Mutating an antibody Fv against a MerR family regulator

The starting design was an antibody Fv modelled on the N-terminal segment and a nearby helix of a MerR family transcriptional regulator from Sphingobacteriales, possibly one domain of the full protein.

Target: MKTANLITASDFCLYHNVEHNFINLLQEAGLVEVSIINQTIFIPEKELQKLEKLTNLHQLDINVAGIEAITHLLNQVEKIQEDMRSLRNRLRLYENETE

Starting design: VH: DVQLQESGPSLVKPSQTLSLTCSVTGDSVTNDKWSWIRKFPGNRLEYMGYVNETGYTLYNPSLKSRISITRDTSKNQYYLDLNSVTTEDTATYYCANQELDYWGQGTLVTVSA VL: DIVLTQSPATLSVTPGNSVSLSCRASQSVQDYLHWYQQKSHESPRLLIKAASERVSGIPSRFSGSGSGTDFTLSINSVETEDFGMYFCQQSFLLPETFGGGTKLEIK

Predicted complex (target, then binder):
């Protein structure tokens, strides 16, 4: 089914008690994607979970540069975990074939 | 085919927690967003919220202080907890997938002393 | 929240005649507008998605039109099984909202 499920940046900021400039800084750093419709900034549903995580870091007094570094590190950790899972799955197939 | 079925008590006393279960068959609870919707007497429908593929939840702001949606991937179920209910929470409760093209049969929950 | 206003609240029709049901949004929802039928003692059934796309298995007498704020569900040659409630629903802005419904009843 076709769904957008957008939230305005203003509503997000009000709900999470963050300044609008925080959203602008994240967008400028490429950390969040937004949609602009008739000069209104909307946050797509797919970005909400990520944006809430970034907001939690902000509330720990981590600036956008620090948030960017943390995001890159977390992405690297997730990739390593995925590679390890893939290797374990391939090892299991090999073990079943040794007979 | 995806099938959903609600279960839980049909009567809840005011100030208690309304707790419902949705059992999902034909798909994994980790493969979609799963919603709760309720229909009040008088045919008014309200979208309550969802839990997504990773366990992230999004709630209707009107319910945000009272609602919790969780899931159990081993049982392929997801749950609704609504705290501090009043008679105004009397409704038929439906579970549905995000696209709202698969619905459970609905369960009437009456909040009464 | 986006308010969806359905009109009329009740529509009485003789089987075989055609009807149109209106849904008006308080702000543009583009084409993120969907139509549901709910018969007595049944769950809602999706009829039309994205304003005009009929769902597989839905009879061709059902059609949807409109975009932005004004939407219409048309039923050509109403049949006796068509009586019940009809709801519109928007998925453009969170929270998703439903219209108040139109009751289609036998005249």
């Amino acid at each position: 089914m076709k769904t957008a499920n957008l939230i305005t940046a203003s509503d997000f900021c009000l709900y999470h008690n963050v300044e609008h400039n925080f959203i602008n800084l994240l967008q400028e750093a490429g950390l969040v994607e937004v949609s602009i419709i008739n000069q209104t900034i909307f946050i797509p549903e797919k970005e909400l979970q990520k944006l809430e995580k970034l907001t939690n870091l902000h509330q720990l007094d981590i600036n956008v540069a620090g948030i960017e570094a943390i995001t890159h590190l977390l992405n690297q950790v997730e990739k390593i975990q995925e590679d390890m899972r893939s290797l374990r799955n391939r090892l299991r197939l090999y073990e079943n074939e040794t007979e | 085919d995806v099938q959903l079925q609600e279960s839980g008590p049909s009567l809840v006393k005011p100030s208690q927690t309304l707790s419902l279960t949705c059992s999902v068959t034909g798909d994994s609870v980790t493969n979609d967003k799963w919603s709760w919707i309720r229909k009040f007497p008088g045919n008014r429908l309200e979208y309550m919220g969802y839990v997504n593929e990773t366990g992230y939840t999004l709630y209707n702001p009107s319910l945000k202080s009272r609602i919790s949606i969780t899931r159990d991937t081993s049982k392929n179920q997801y749950y609704l907890d609504l705290n501090s209910v009043t008679t105004e929470d009397t409704a038929t409760y439906y579970c549905a997938n995000q696209e709202l093209d698969y619905w459970g049969q609905g369960t009437l929950v009456t909040v009464s002393a | 929240d986006i308010v969806l206003t359905q009109s009329p609240a009740t529509l009485s029709v003789t089987p075989g005649n055609s009807v149109s049901l209106s849904c008006r949004a308080s702000q543009s929802v583009q084409d993120y507008l969907h139509w549901y039928q709910q018969k007595s003692h049944e769950s809602p059934r999706l009829l039309i998605k994205a304003a005009s796309e009929r769902v597989s298995g839905i009879p061709s007498r059902f059609s949807g039109s409109g975009s932005g704020t004004d939407f219409t569900l048309s039923i050509n040659s109403v049949e006796t099984e068509d009586f019940g409630m009809y709801f519109c629903q928007q998925s453009f802005l969170l929270p998703e909202t439903f219209g108040g419904g139109t009751k289609l009843e036998i005249k």

Binder residues are marked HC (heavy chain) or LC (light chain) and numbered sequentially along each chain; unmarked residues are the target's. The light chain held the segment from M1 to L6, with CDR-L3 making backbone hydrogen bonds along it and LC D31 forming a salt bridge with K2. HC K33, HC Y50 and HC Y56 met the helical stretch from E45 to E52. All structures and binding changes here were predicted by a model, not measured.

1. HC Q98→N with LC E96→Q was predicted to improve binding, and the pair became the current lead. HC 98, in CDR-H3, made no stable target contact in either form. LC Q96, in CDR-L3, kept the hydrogen bond to N5 but packed less against it. A neutral amide may suit this uncharged partner, though neither mutation was tested alone.

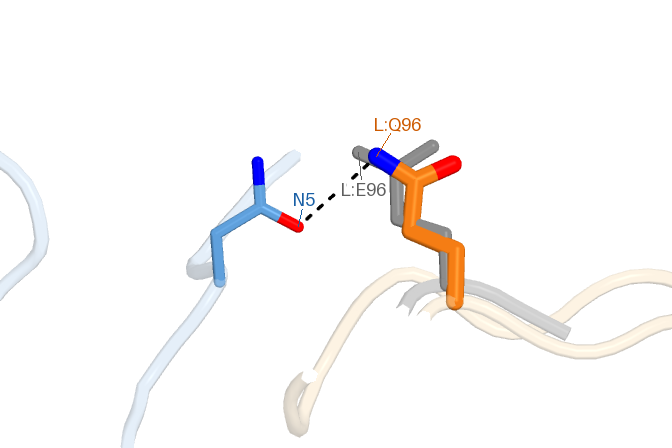
LC E96→Q beside N5, with the old side chain gray, the new one orange and the target blue. In every panel, a dashed line is a polar contact in that particular model; the description keeps to bonds found in a majority of the models.

2. LC L93→A with LC Q96→D ranked worse. In CDR-L3, the leucine had rested against L6 and F42, whereas alanine only grazed L6. The shorter aspartate lost the hydrogen bond to N5. Either loss could have outweighed the contacts gained elsewhere with M1 and L48.

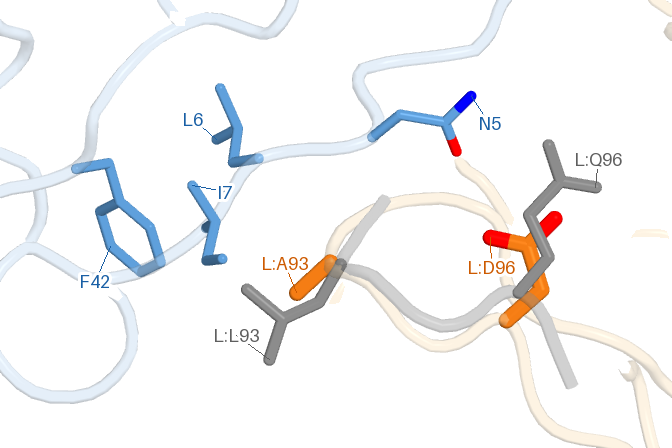
LC L93→A and LC Q96→D with target N5, L6, I7 and F42.

3. With HC K33→I and LC S91→N, computed binding went down. HC 33, in CDR-H1, only brushed E45 before and after. LC N91, in CDR-L3, kept serine's contacts and added a hydrogen bond to T3. The contacts did not explain the drop, although removing a positive charge near E45 may have mattered.

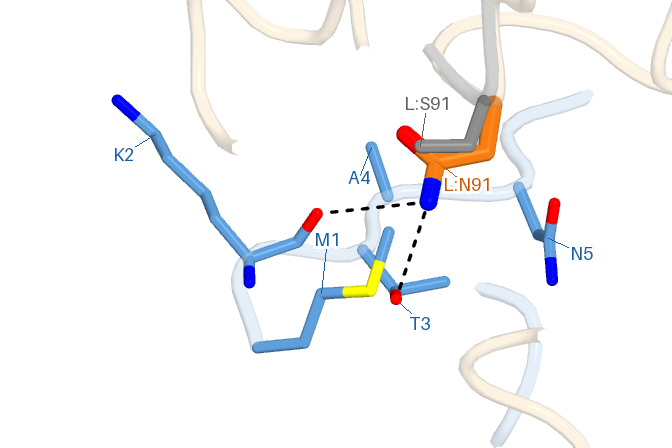
LC S91→N with target M1 through N5.

4. LC F92→L was predicted to diminish binding. This CDR-L3 position kept its backbone hydrogen bonds with N5 and L6 and its packing against L6, but no longer reached I37. Leucine probably covered this hydrophobic patch less fully than the phenyl ring, and a new salt bridge from HC K33 to E45 did not compensate.

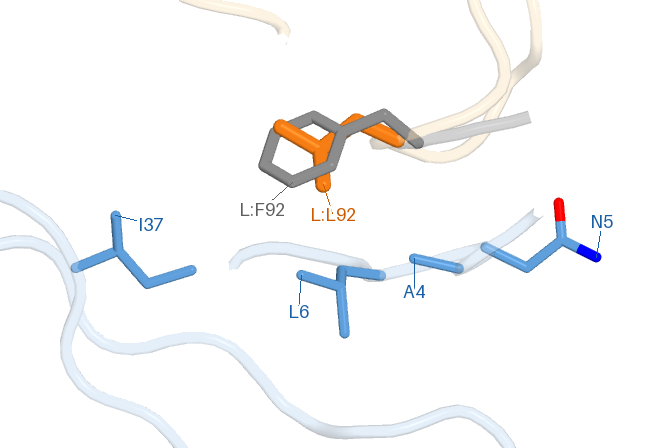
LC F92→L with target A4, N5, L6 and I37.

5. LC Y32→V with LC L93→A was predicted to impair binding. The CDR-L1 tyrosine had lain across K2, T3 and A4, and the leucine against L6 and F42. Both smaller replacements made only glancing contact. Lost packing was the likely cost, even though HC E99 moved from M1 into a salt bridge with K2.

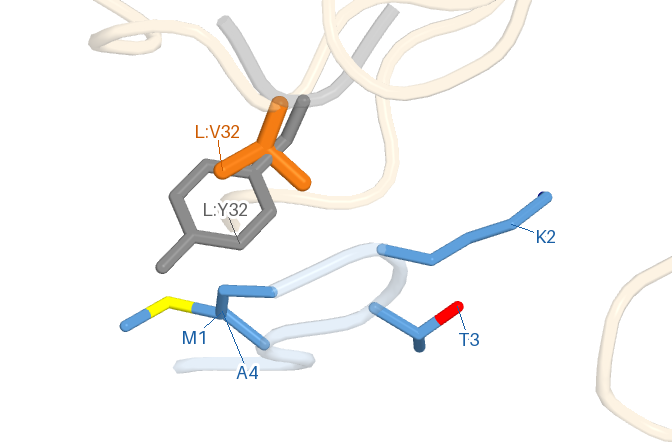
LC Y32→V with target M1 through A4.

6. LC F92→V ranked far worse. Valine lost the packing against both L6 and I37, as well as the backbone hydrogen bond with N5, keeping only the one with L6. The larger penalty than for leucine suggested that a short, β-branched side chain both uncovered the patch and disturbed the backbone pairing.

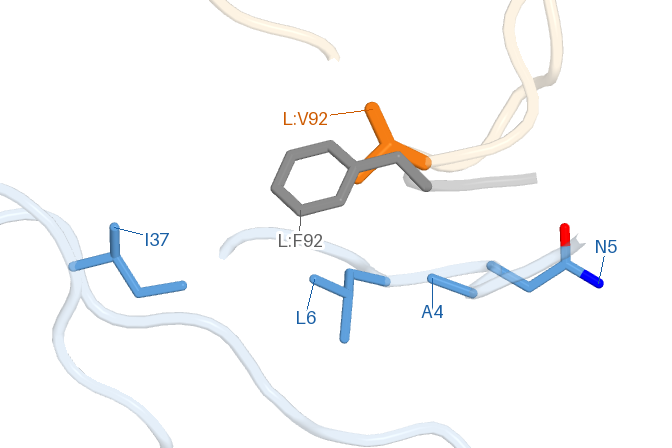
LC F92→V with target A4, N5, L6 and I37.

7. HC L58→Y was predicted to boost binding and joined the current lead. This CDR-H2 position traded a faint contact with L48 for an equally faint one with I7. Elsewhere, HC K33 formed a salt bridge with E45, and LC H34 and LC K49 settled against M1. The larger ring may have helped indirectly, by adjusting how the Fv sat.

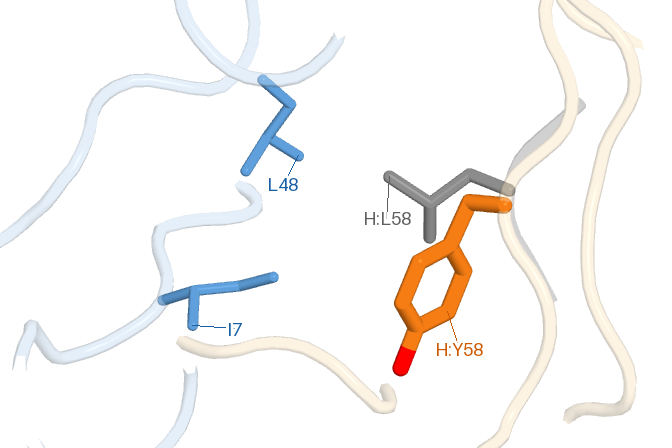
HC L58→Y with target I7 and L48.

8. HC K33→R with HC T54→N sent computed binding down. Arginine preserved the salt bridge with E45 but not lysine's packing against it. In CDR-H2, asparagine lost threonine's light touch on Q49. Both changes were small, and this trial could not separate their effects.

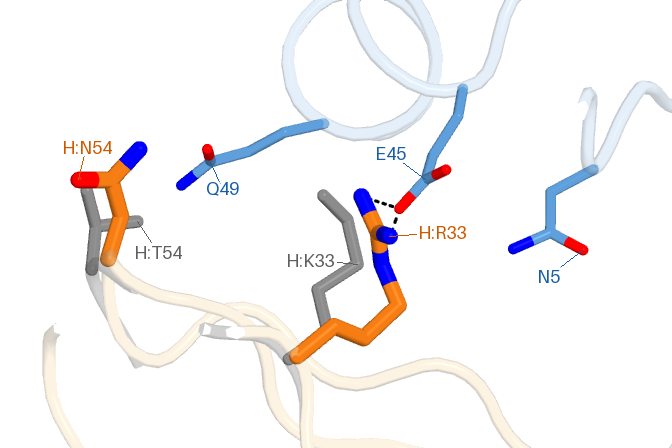
HC K33→R and HC T54→N with target N5, E45 and Q49.

9. HC N52→S with HC T54→N, both in CDR-H2, ranked worse. HC 52 had no lasting target contact either way, while HC N54 gained a hydrogen bond to Q49. Across the interface, LC H34 shifted its packing from M1 to K2 and LC K49 also left M1, which may have outweighed the new bond.

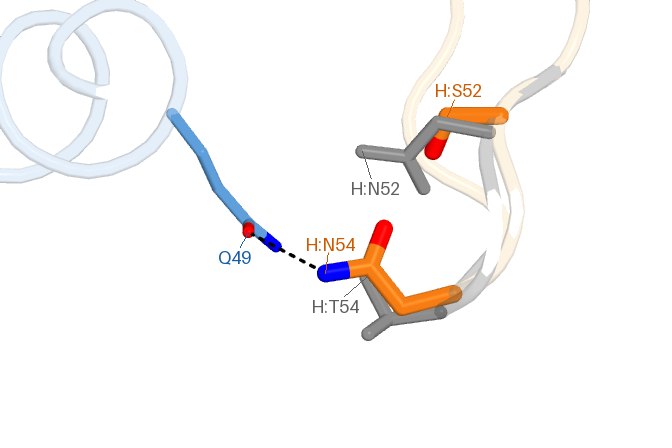
HC N52→S and HC T54→N with target Q49.

10. HC T54→N alone was predicted to impair binding. The marginal contact with Q49 disappeared, HC Y56 stopped packing against E52, and LC H34 and LC K49 again came away from M1. This mutation might therefore have accounted for some of the decline in trials 8 and 9.

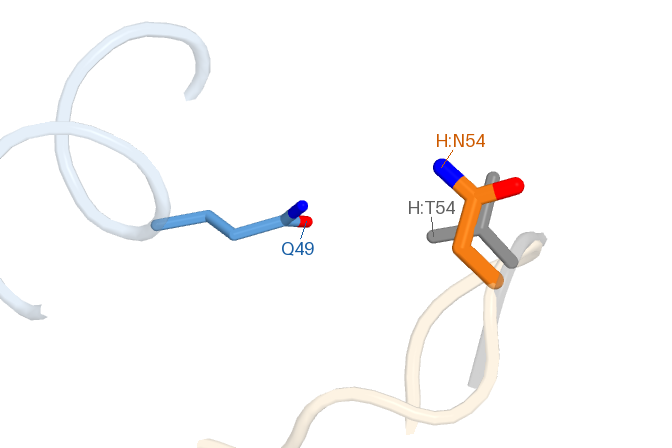
HC T54→N with target Q49.

11. With HC Y50→V and LC L94→I, computed binding went down sharply. The CDR-H2 tyrosine had packed against E45 and hydrogen-bonded to it; valine, short and without a hydroxyl, did neither. In CDR-L3, isoleucine kept the backbone bond with L6 and the contact with N5, but leaned on L6 instead of I7. Losing the E45 contacts seemed the likelier cause, though it was not isolated.

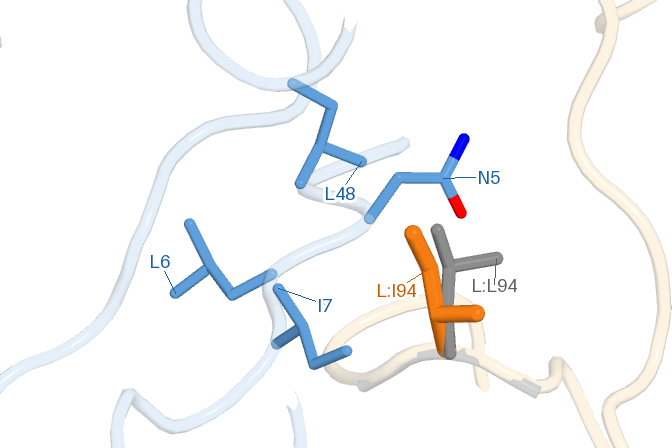
LC L94→I with target N5, L6, I7 and L48.

12. HC L100→D left computed binding about unchanged and was not kept. The CDR-H3 leucine had only skimmed M1, and aspartate made no stable contact. Tolerance of so different a side chain suggested that this position contributed little to the interface.

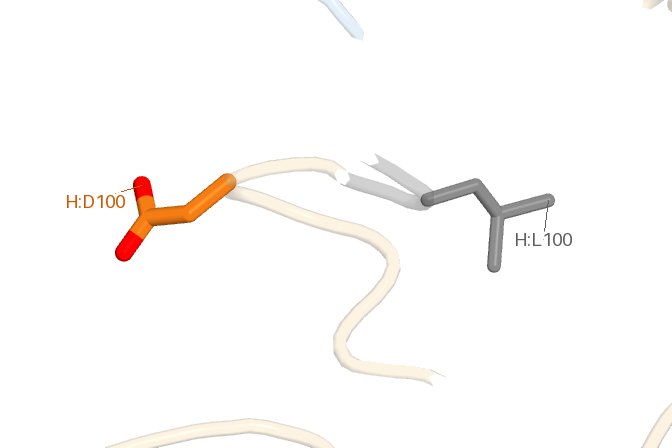
HC L100→D, with the old binder laid onto the new pose and no target residue close enough to draw.

13. HC K33→R with LC F92→Y was predicted to diminish binding. This time arginine kept both the salt bridge and the packing at E45. Tyrosine held on to L6 but lost the backbone bond with N5 and the contact that phenylalanine made with F42 in the current lead. Its hydroxyl may have fitted the hydrophobic patch poorly, though arginine could have contributed.

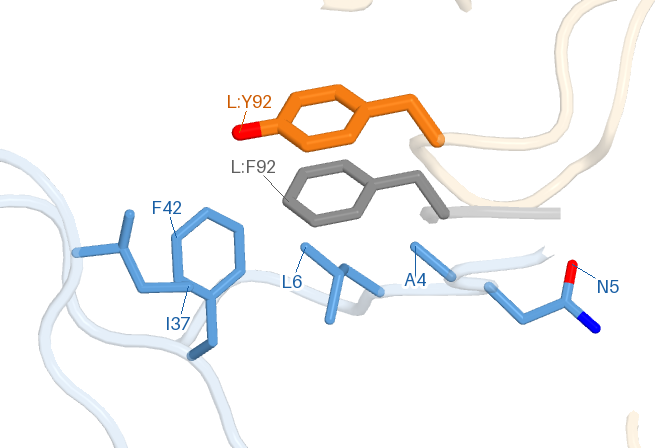
LC F92→Y with target A4, N5, L6, I37 and F42.

14. HC L100→S with LC S91→Q ranked about the same, so the current lead stood. HC S100 made no stable contact. LC Q91 exchanged a hydrogen bond to the K2 backbone for one to T3 and retained the backbone pairing with A4 and N5. The exchange appeared roughly even, despite some lost packing around M1.

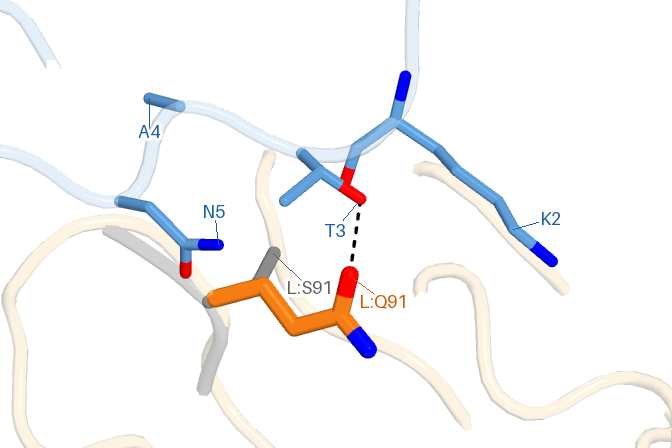
LC S91→Q with target K2 through N5.

15. HC T54→N with HC D101→G was predicted to improve binding, and both were kept. HC 54 still only brushed Q49, and HC 101, in CDR-H3, had no stable contact before or after. Nearby HC E99, however, gained a backbone hydrogen bond with M1, packing against T3 and a hydrogen bond to N5. Since HC T54→N alone had ranked worse on the same lead, the gain pointed to glycine, whose flexibility may have let the loop settle closer.

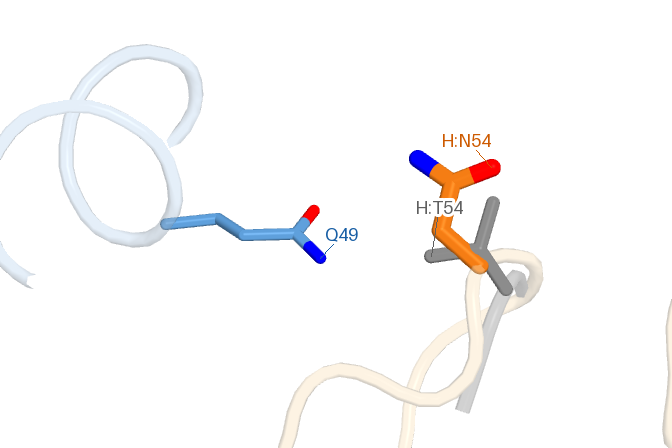
HC T54→N with target Q49.

The best design came from trial 15 and ranked far better than the start, with a confidently predicted interface. It carried HC T54→N, HC L58→Y, HC Q98→N, HC D101→G and LC E96→Q.

Final design: VH: DVQLQESGPSLVKPSQTLSLTCSVTGDSVTNDKWSWIRKFPGNRLEYMGYVNENGYTYYNPSLKSRISITRDTSKNQYYLDLNSVTTEDTATYYCANNELGYWGQGTLVTVSA VL: DIVLTQSPATLSVTPGNSVSLSCRASQSVQDYLHWYQQKSHESPRLLIKAASERVSGIPSRFSGSGSGTDFTLSINSVETEDFGMYFCQQSFLLPQTFGGGTKLEIK

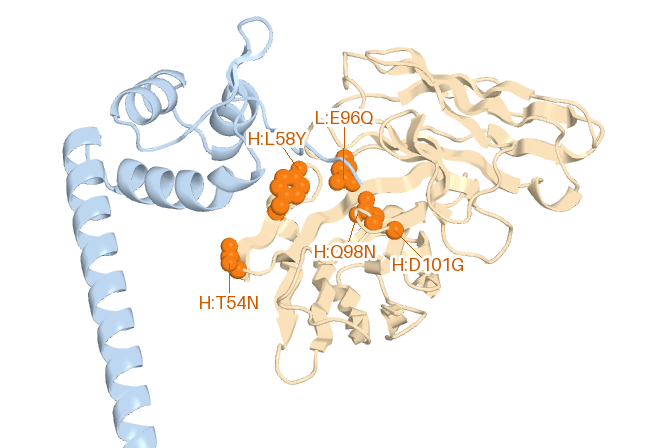
The final complex, with the target pale blue, the binder pale orange and side chains that differ from the start as orange spheres.

Against this target, the predictions favored a CDR-L3 that paired its backbone with A4, N5 and L6, supported by large side chains: phenylalanine at LC 92 and leucine at LC 93 on the patch formed by L6, I37 and F42, and tyrosine at LC 32 over K2 to A4. The favored polar partners were glutamine at LC 96 for N5, and lysine at HC 33 with tyrosine at HC 50 for E45. Tyrosine at HC 58 and glycine at HC 101 seemed to help indirectly. LC D31 and HC Y56 also carried the final interface but were never varied.

The clearest thing to avoid was a smaller aliphatic residue at LC 92. Designs that shrank LC 32, LC 93 or HC 50, or replaced HC K33, also ranked worse, though always alongside a second mutation. Asparagine at HC 54 was disfavored on its own despite its place in the final design, and an extra hydrogen bond did not by itself ensure better predicted binding.